The binder covered a surface of a CoA-binding domain-containing protein from unclassified Alphaproteobacteria made up of the N-terminal helix, the ends of two other helices, and neighbouring strands and loops. The surface was largely polar and rich in lysine and glutamate.

Target sequence: MEKQIKEILSSTKTIAIVGASSNQAKDSFKVMRYLQNSGYKIIPINPFNPGARILDETVCSDLQEVKLRIDLVNVFRPSNETPVIAEQAAKIGTEALWLQLGITNSEARKIAETANIEFIENKCTMQEHKKIFKK

Starting antibody Fv: VH: EVQLVESGGGLVQPGGSLRLSCAASGFTLDYGPFHWVRQAPGKGLEWVASIRTLSRRTSYADSVKGRFTISADTSKNTAYLQMNSLRAEDTAVYYCAREVRVEDESTDGTASIFYWGQGTLVTVSS VL: DIQMTQSPSSLSASVGDRVTITCRASQSYVWSVAWYQQKPGKAPKLLIYSTSNLASGVPSRFSGSRSGTDFTLTISSLQPEDFATYYCQQNFSDPGTFGQGTKVEIK

All structures and binding changes were computational predictions, not measurements. Binder residues carry H: (heavy chain) or L: (light chain), target residues have no prefix, and numbering is sequential along each chain.

## Variant 1

Following H:G32S/H:T110D, the binder was predicted to bind far more weakly than the starting design. In CDR-H3, H:Thr110 had hydrogen-bonded to Ser38 and rested against His129 and Phe133, while H:Gly32 in CDR-H1 had grazed Ser10. The variant could not be placed reliably. A carboxylate may have suited the aromatic patch poorly, but neither replacement was tested alone.

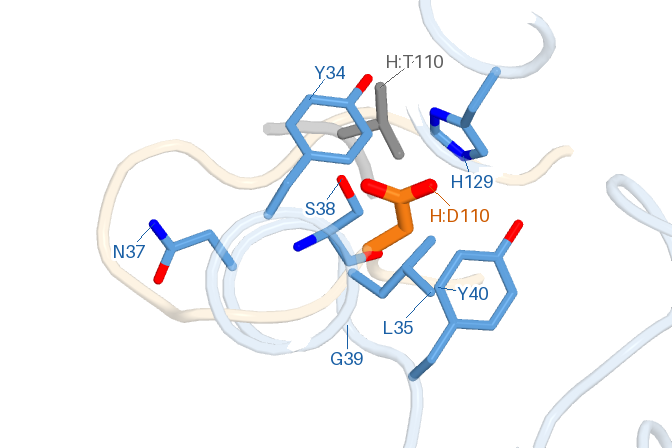
H:T110D overlaid on the earlier pose near Ser38, Tyr40 and His129, with the old side chain gray, the new one orange and target residues blue. Dashes in these pictures mark polar contacts in a single prediction; the discussion ignores those that don't recur across predictions.

## Variant 2

Predicted affinity following L:S93Q turned out higher, and the replacement was kept. L:Ser93 in CDR-L3 had made no persistent contact, whereas glutamine hydrogen-bonded to the Lys67 backbone and lay against Leu68. Its greater length probably brought this target loop within reach.

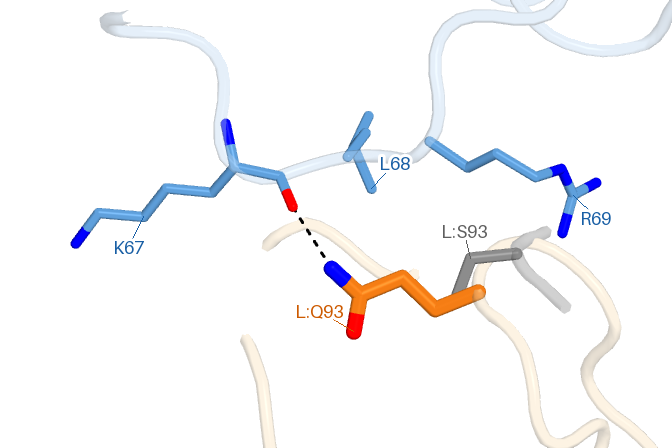
L:S93Q beside Lys67, Leu68 and Arg69, with the old binder overlaid on the new pose.

## Variant 3

Much weaker binding was computed for H:G109P/H:S112V. In CDR-H3, H:Gly109 had brushed Asn37, Ser38 and Lys134, and H:Ser112 had leaned on Lys13. No dependable pose emerged. Proline and branched valine both restrict the backbone, so either may have distorted the loop.

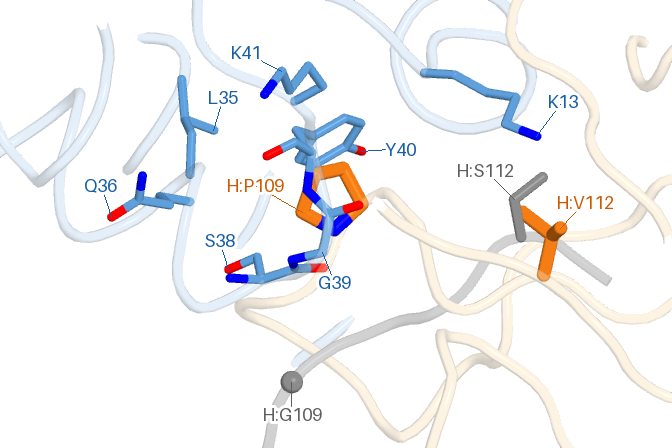
H:G109P/H:S112V overlaid on the earlier pose near Lys13, Gln36 and Ser38.

## Variant 4

Against the target, H:G32W/H:R52G was predicted to perform far worse than the best design so far. H:Arg52 in CDR-H2 had contacted Glu95 and the like-charged Arg69, while H:Gly32 had lacked a stable partner. The variant's placement was uncertain, leaving both the added bulk and the missing arginine as possible causes.

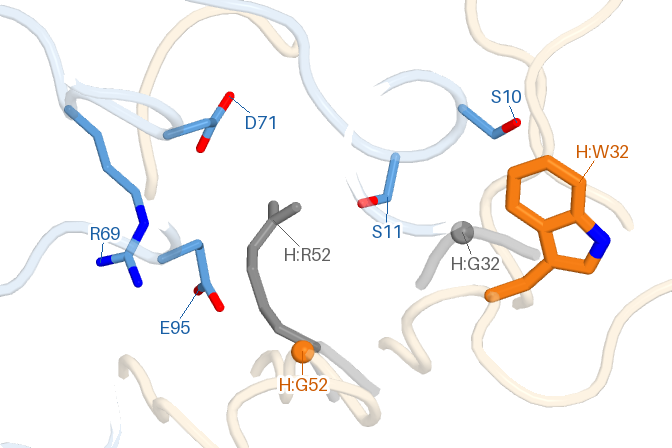
H:G32W/H:R52G with Ser10, Ser11, Arg69 and Glu95.

## Variant 5

The affinity of H:S55G/L:Y29F was estimated to be far below that of the best design so far. H:Ser55 in CDR-H2 had hydrogen-bonded to Glu95, and L:Tyr29 in CDR-L1 had lain against Leu68. Each replacement removed a hydroxyl, but without a trustworthy pose the size of the loss went unexplained.

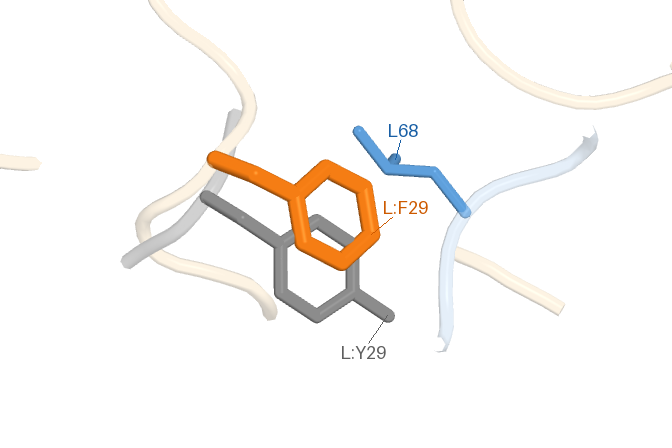
L:Y29F beside Leu68.

## Variant 6

Relative to the best design so far, H:A111V left the modelled interaction about as strong, and it was not adopted. This CDR-H3 alanine had only skimmed Ser38, and valine found no lasting contact, so the extra nonpolar surface apparently went unused.

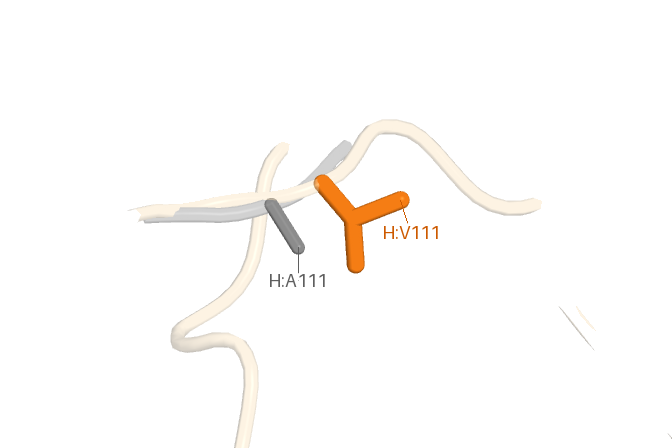
H:A111V, with no target residue near enough to be drawn.

## Variant 7

Following H:L29N/H:L54Y, the binder was predicted to bind much more strongly, and both replacements were carried forward. Position H:29 in CDR-H1 had no regular contact before or after. In CDR-H2, H:Leu54 had touched Glu7, Ile8 and Glu118, whereas tyrosine lay along Lys3, Gln4 and Glu7 and bonded to Glu7 through its backbone.

The H:Thr53 backbone also gained a hydrogen bond to Glu7, and H:Arg52 formed a salt bridge with Glu95 as H:Ser55 lost its bond there. The broad ring may have seated the loop better on the N-terminal helix, although its effect was not separated from that of H:L29N.

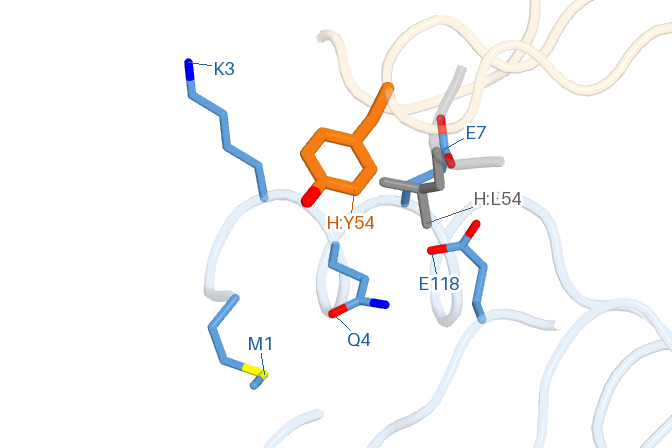
H:L54Y near Lys3, Gln4 and Glu7, with the old binder overlaid on the new pose.

## Variant 8

Predicted affinity following H:G109R/L:F92W turned out far lower. The H:Gly109 backbone had hydrogen-bonded to Lys134. Arginine instead bonded to the backbone of Gln36 and Asn37, and H:Arg101 lost its bond to the Ser38 backbone. In CDR-L3, L:Trp92 met Lys13 as phenylalanine had. The new contacts may have come at the cost of CDR-H3's fit, though the tryptophan could also have contributed.

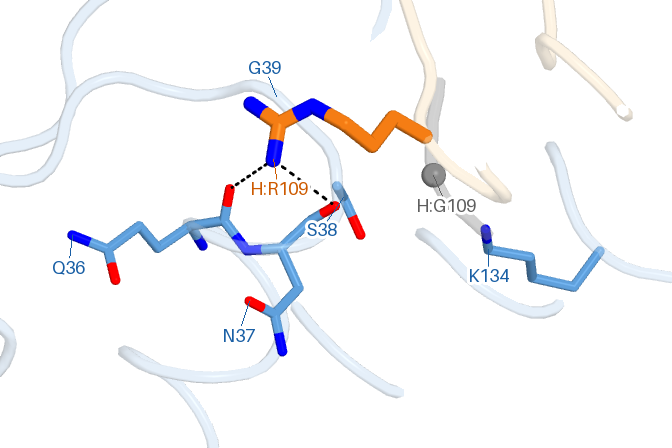
H:G109R with Gln36, Asn37, Ser38 and Lys134.

## Variant 9

Tighter binding was computed for H:D108G/L:F92L, and both replacements were retained. H:Gly108 in CDR-H3 preserved the aspartate's backbone hydrogen bond to Lys134. L:Leu92 touched Lys13 more lightly than phenylalanine had, and L:Trp31 gained contact with Leu68. Smaller side chains may have let the loops settle, but the contacts did not clearly account for the gain.

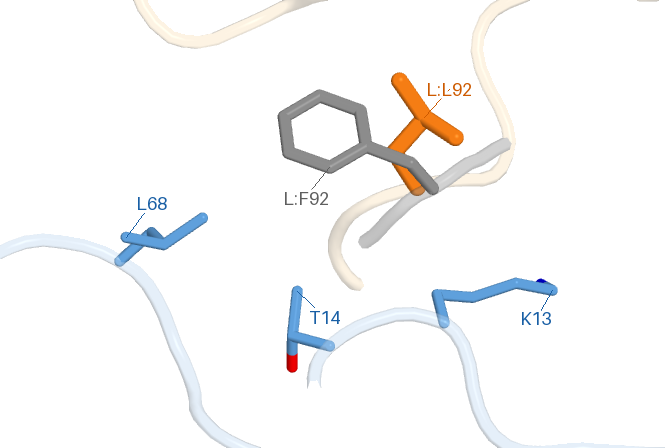
L:F92L with Lys13, Thr14 and Leu68.

## Variant 10

In the prediction, H:G108N/H:T110R performed far worse than the best design so far. H:Asn108 kept the backbone bond to Lys134. H:Arg110 retained the main-chain pairing with Ser38 and contact with Phe133, but lacked threonine's side-chain bond to the Ser38 backbone and its contact with His129. CDR-H2 also lost contacts with Glu7 and Ser11. Arginine was plausibly too long for this site, although it was not tested alone.

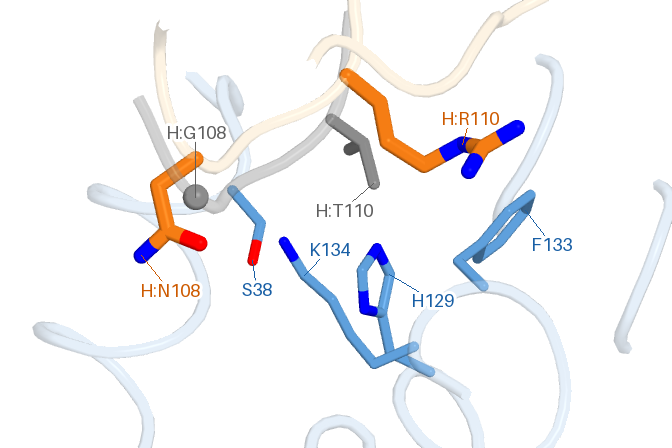
H:G108N/H:T110R with Ser38, His129, Phe133 and Lys134.

## Variant 11

The affinity of H:G32L was estimated to be lower than that of the best design so far. Leucine, like glycine, only grazed Ser10. Its CDR-H1 neighbours gained contacts with Lys6, Glu7 and Ser10, but H:Gly108 lost its bond to Lys134 and H:Thr110 parted from Phe133. A side chain here therefore seemed to disturb CDR-H3 indirectly, consistent with the earlier serine and tryptophan variants.

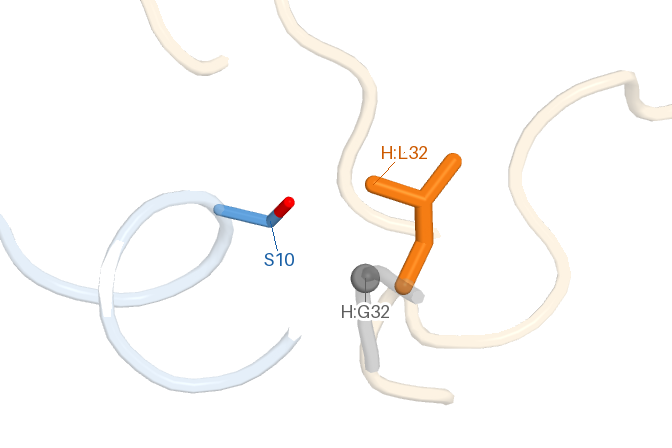
H:G32L beside Ser10.

## Variant 12

Relative to the best design so far, H:R101F/H:S112D made the modelled interaction much weaker. H:Arg101 in CDR-H3 had hydrogen-bonded to Tyr40 and the backbone of Leu9, Thr12 and Ser38, while lying against Ser10, Tyr40 and Phe133. Phenylalanine, whose ring cannot donate such bonds, merely rested on Ser10 and Ser11.

H:Asp112 formed a salt bridge with Lys13, which serine had scarcely reached. The binder shifted, gaining light-chain contacts at Lys67 and Arg69 and losing CDR-H2 contacts at Glu7 and Ser11. The new bridge apparently could not make up for the arginine's network.

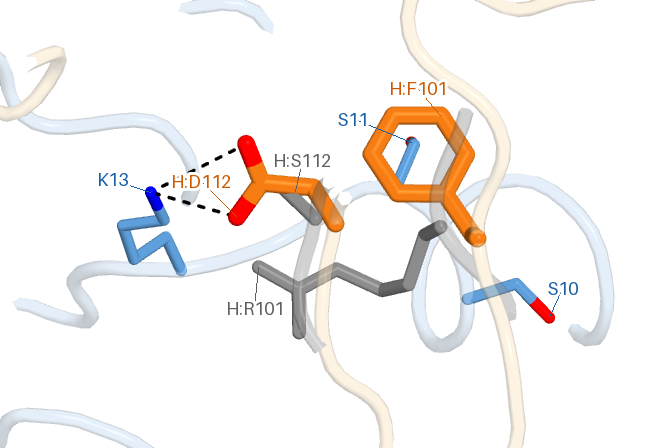
H:R101F/H:S112D near Ser10, Ser11 and Lys13, with the old binder overlaid on the new pose.

## Variant 13

Following H:R52N/H:Y54N, the binder was expected to bind far more weakly. H:Asn52 hydrogen-bonded to Ser11 but lacked arginine's salt bridge with Glu95. H:Asn54 stayed on Glu7 without tyrosine's contacts to Lys3 and Gln4, and H:Arg57 lost its salt bridge with Glu118. Short neutral amides probably offered too little charge and surface for this region.

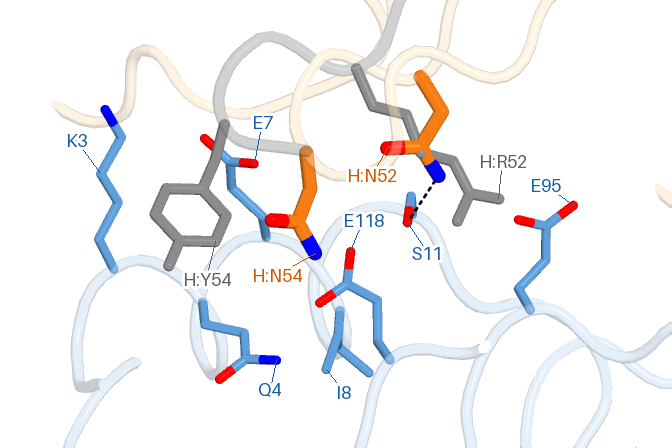
H:R52N/H:Y54N with Lys3, Gln4, Glu7, Ser11, Glu95 and Glu118.

## Variant 14

Computed affinity following H:R101D/L:W31Y turned out much lower. L:Trp31 in CDR-L1 had covered Thr14, Lys41 and Leu68, and H:Arg101 had bonded to Tyr40 and the target backbone. No reliable arrangement was found. Aspartate would be a poor partner for backbone carbonyls, and the smaller ring at L:31 may have added to the loss.

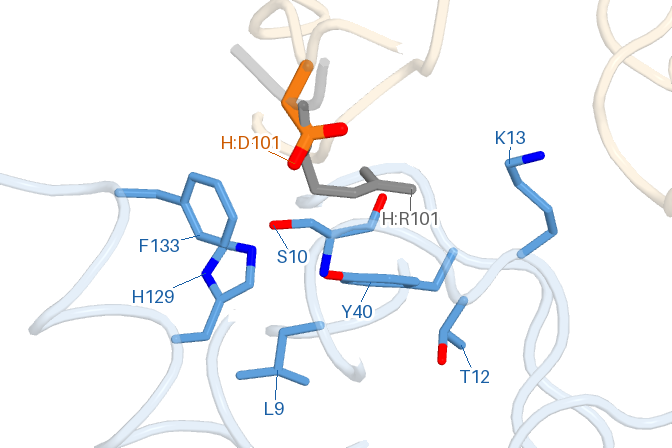
H:R101D overlaid on the earlier pose near Leu9, Thr12, Tyr40 and Phe133.

## Variant 15

Weaker binding was computed for H:G109L/H:T110S. H:Leu109 pressed against Asn37, which glycine had only brushed, and H:Glu103 gained a salt bridge with Lys134. However, H:Ser110 lost threonine's hydrogen bonds to Ser38 and its contact with Phe133, and only skimmed His129. Threonine's methyl group may have helped hold it in place, or the leucine may have displaced the loop.

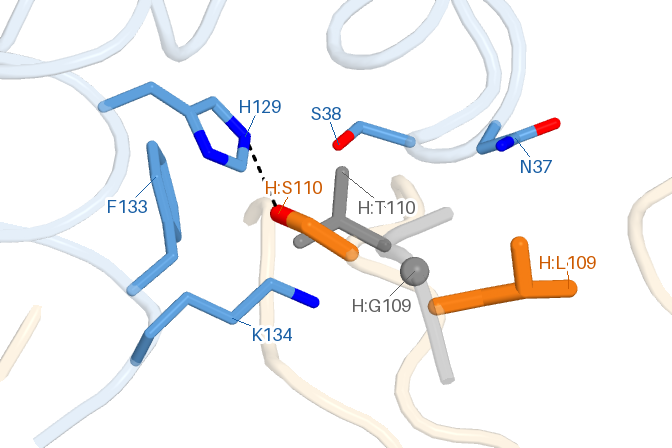
H:G109L/H:T110S with Asn37, Ser38, His129 and Phe133.

## Best design and target preferences

The best design overall was variant 9, which carried H:L29N/H:L54Y/H:D108G/L:F92L/L:S93Q. It had a confidently modelled interface and was predicted to bind far more strongly than the starting design.

Final sequence: VH: EVQLVESGGGLVQPGGSLRLSCAASGFTNDYGPFHWVRQAPGKGLEWVASIRTYSRRTSYADSVKGRFTISADTSKNTAYLQMNSLRAEDTAVYYCAREVRVEDESTGGTASIFYWGQGTLVTVSS VL: DIQMTQSPSSLSASVGDRVTITCRASQSYVWSVAWYQQKPGKAPKLLIYSTSNLASGVPSRFSGSRSGTDFTLTISSLQPEDFATYYCQQNLQDPGTFGQGTKVEIK

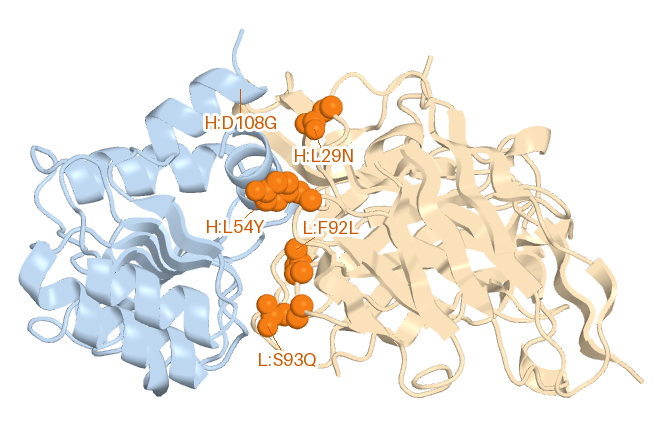
The final complex, with the target pale blue, the binder pale orange and side chains that differ from the start as orange spheres.

The predictions favored a binder that engaged the target's backbone as well as its side chains. In CDR-H3, this meant a long hydrogen-bond donor, H:Arg101, reaching Leu9, Thr12 and Ser38, and a compact branched hydroxyl residue, H:Thr110, against Ser38, His129 and Phe133. In CDR-H2, it meant aromatic H:Tyr54 along the N-terminal helix, backbone bonds to Glu7, and positive charges at H:52 and H:57 facing Glu95 and Glu118. The light chain contributed aromatic residues at L:29 and L:31 beside Leu68, and a glutamine at L:93 long enough to bond to that loop's backbone.

The predictions also favored glycine at H:32 and, on the evidence of paired replacements only, glycine at H:108 and H:109 and leucine at L:92. They argued against adding bulk at these positions or replacing H:Arg52, H:Arg101 or H:Thr110, even where the variant made new contacts, although those three were likewise never changed alone.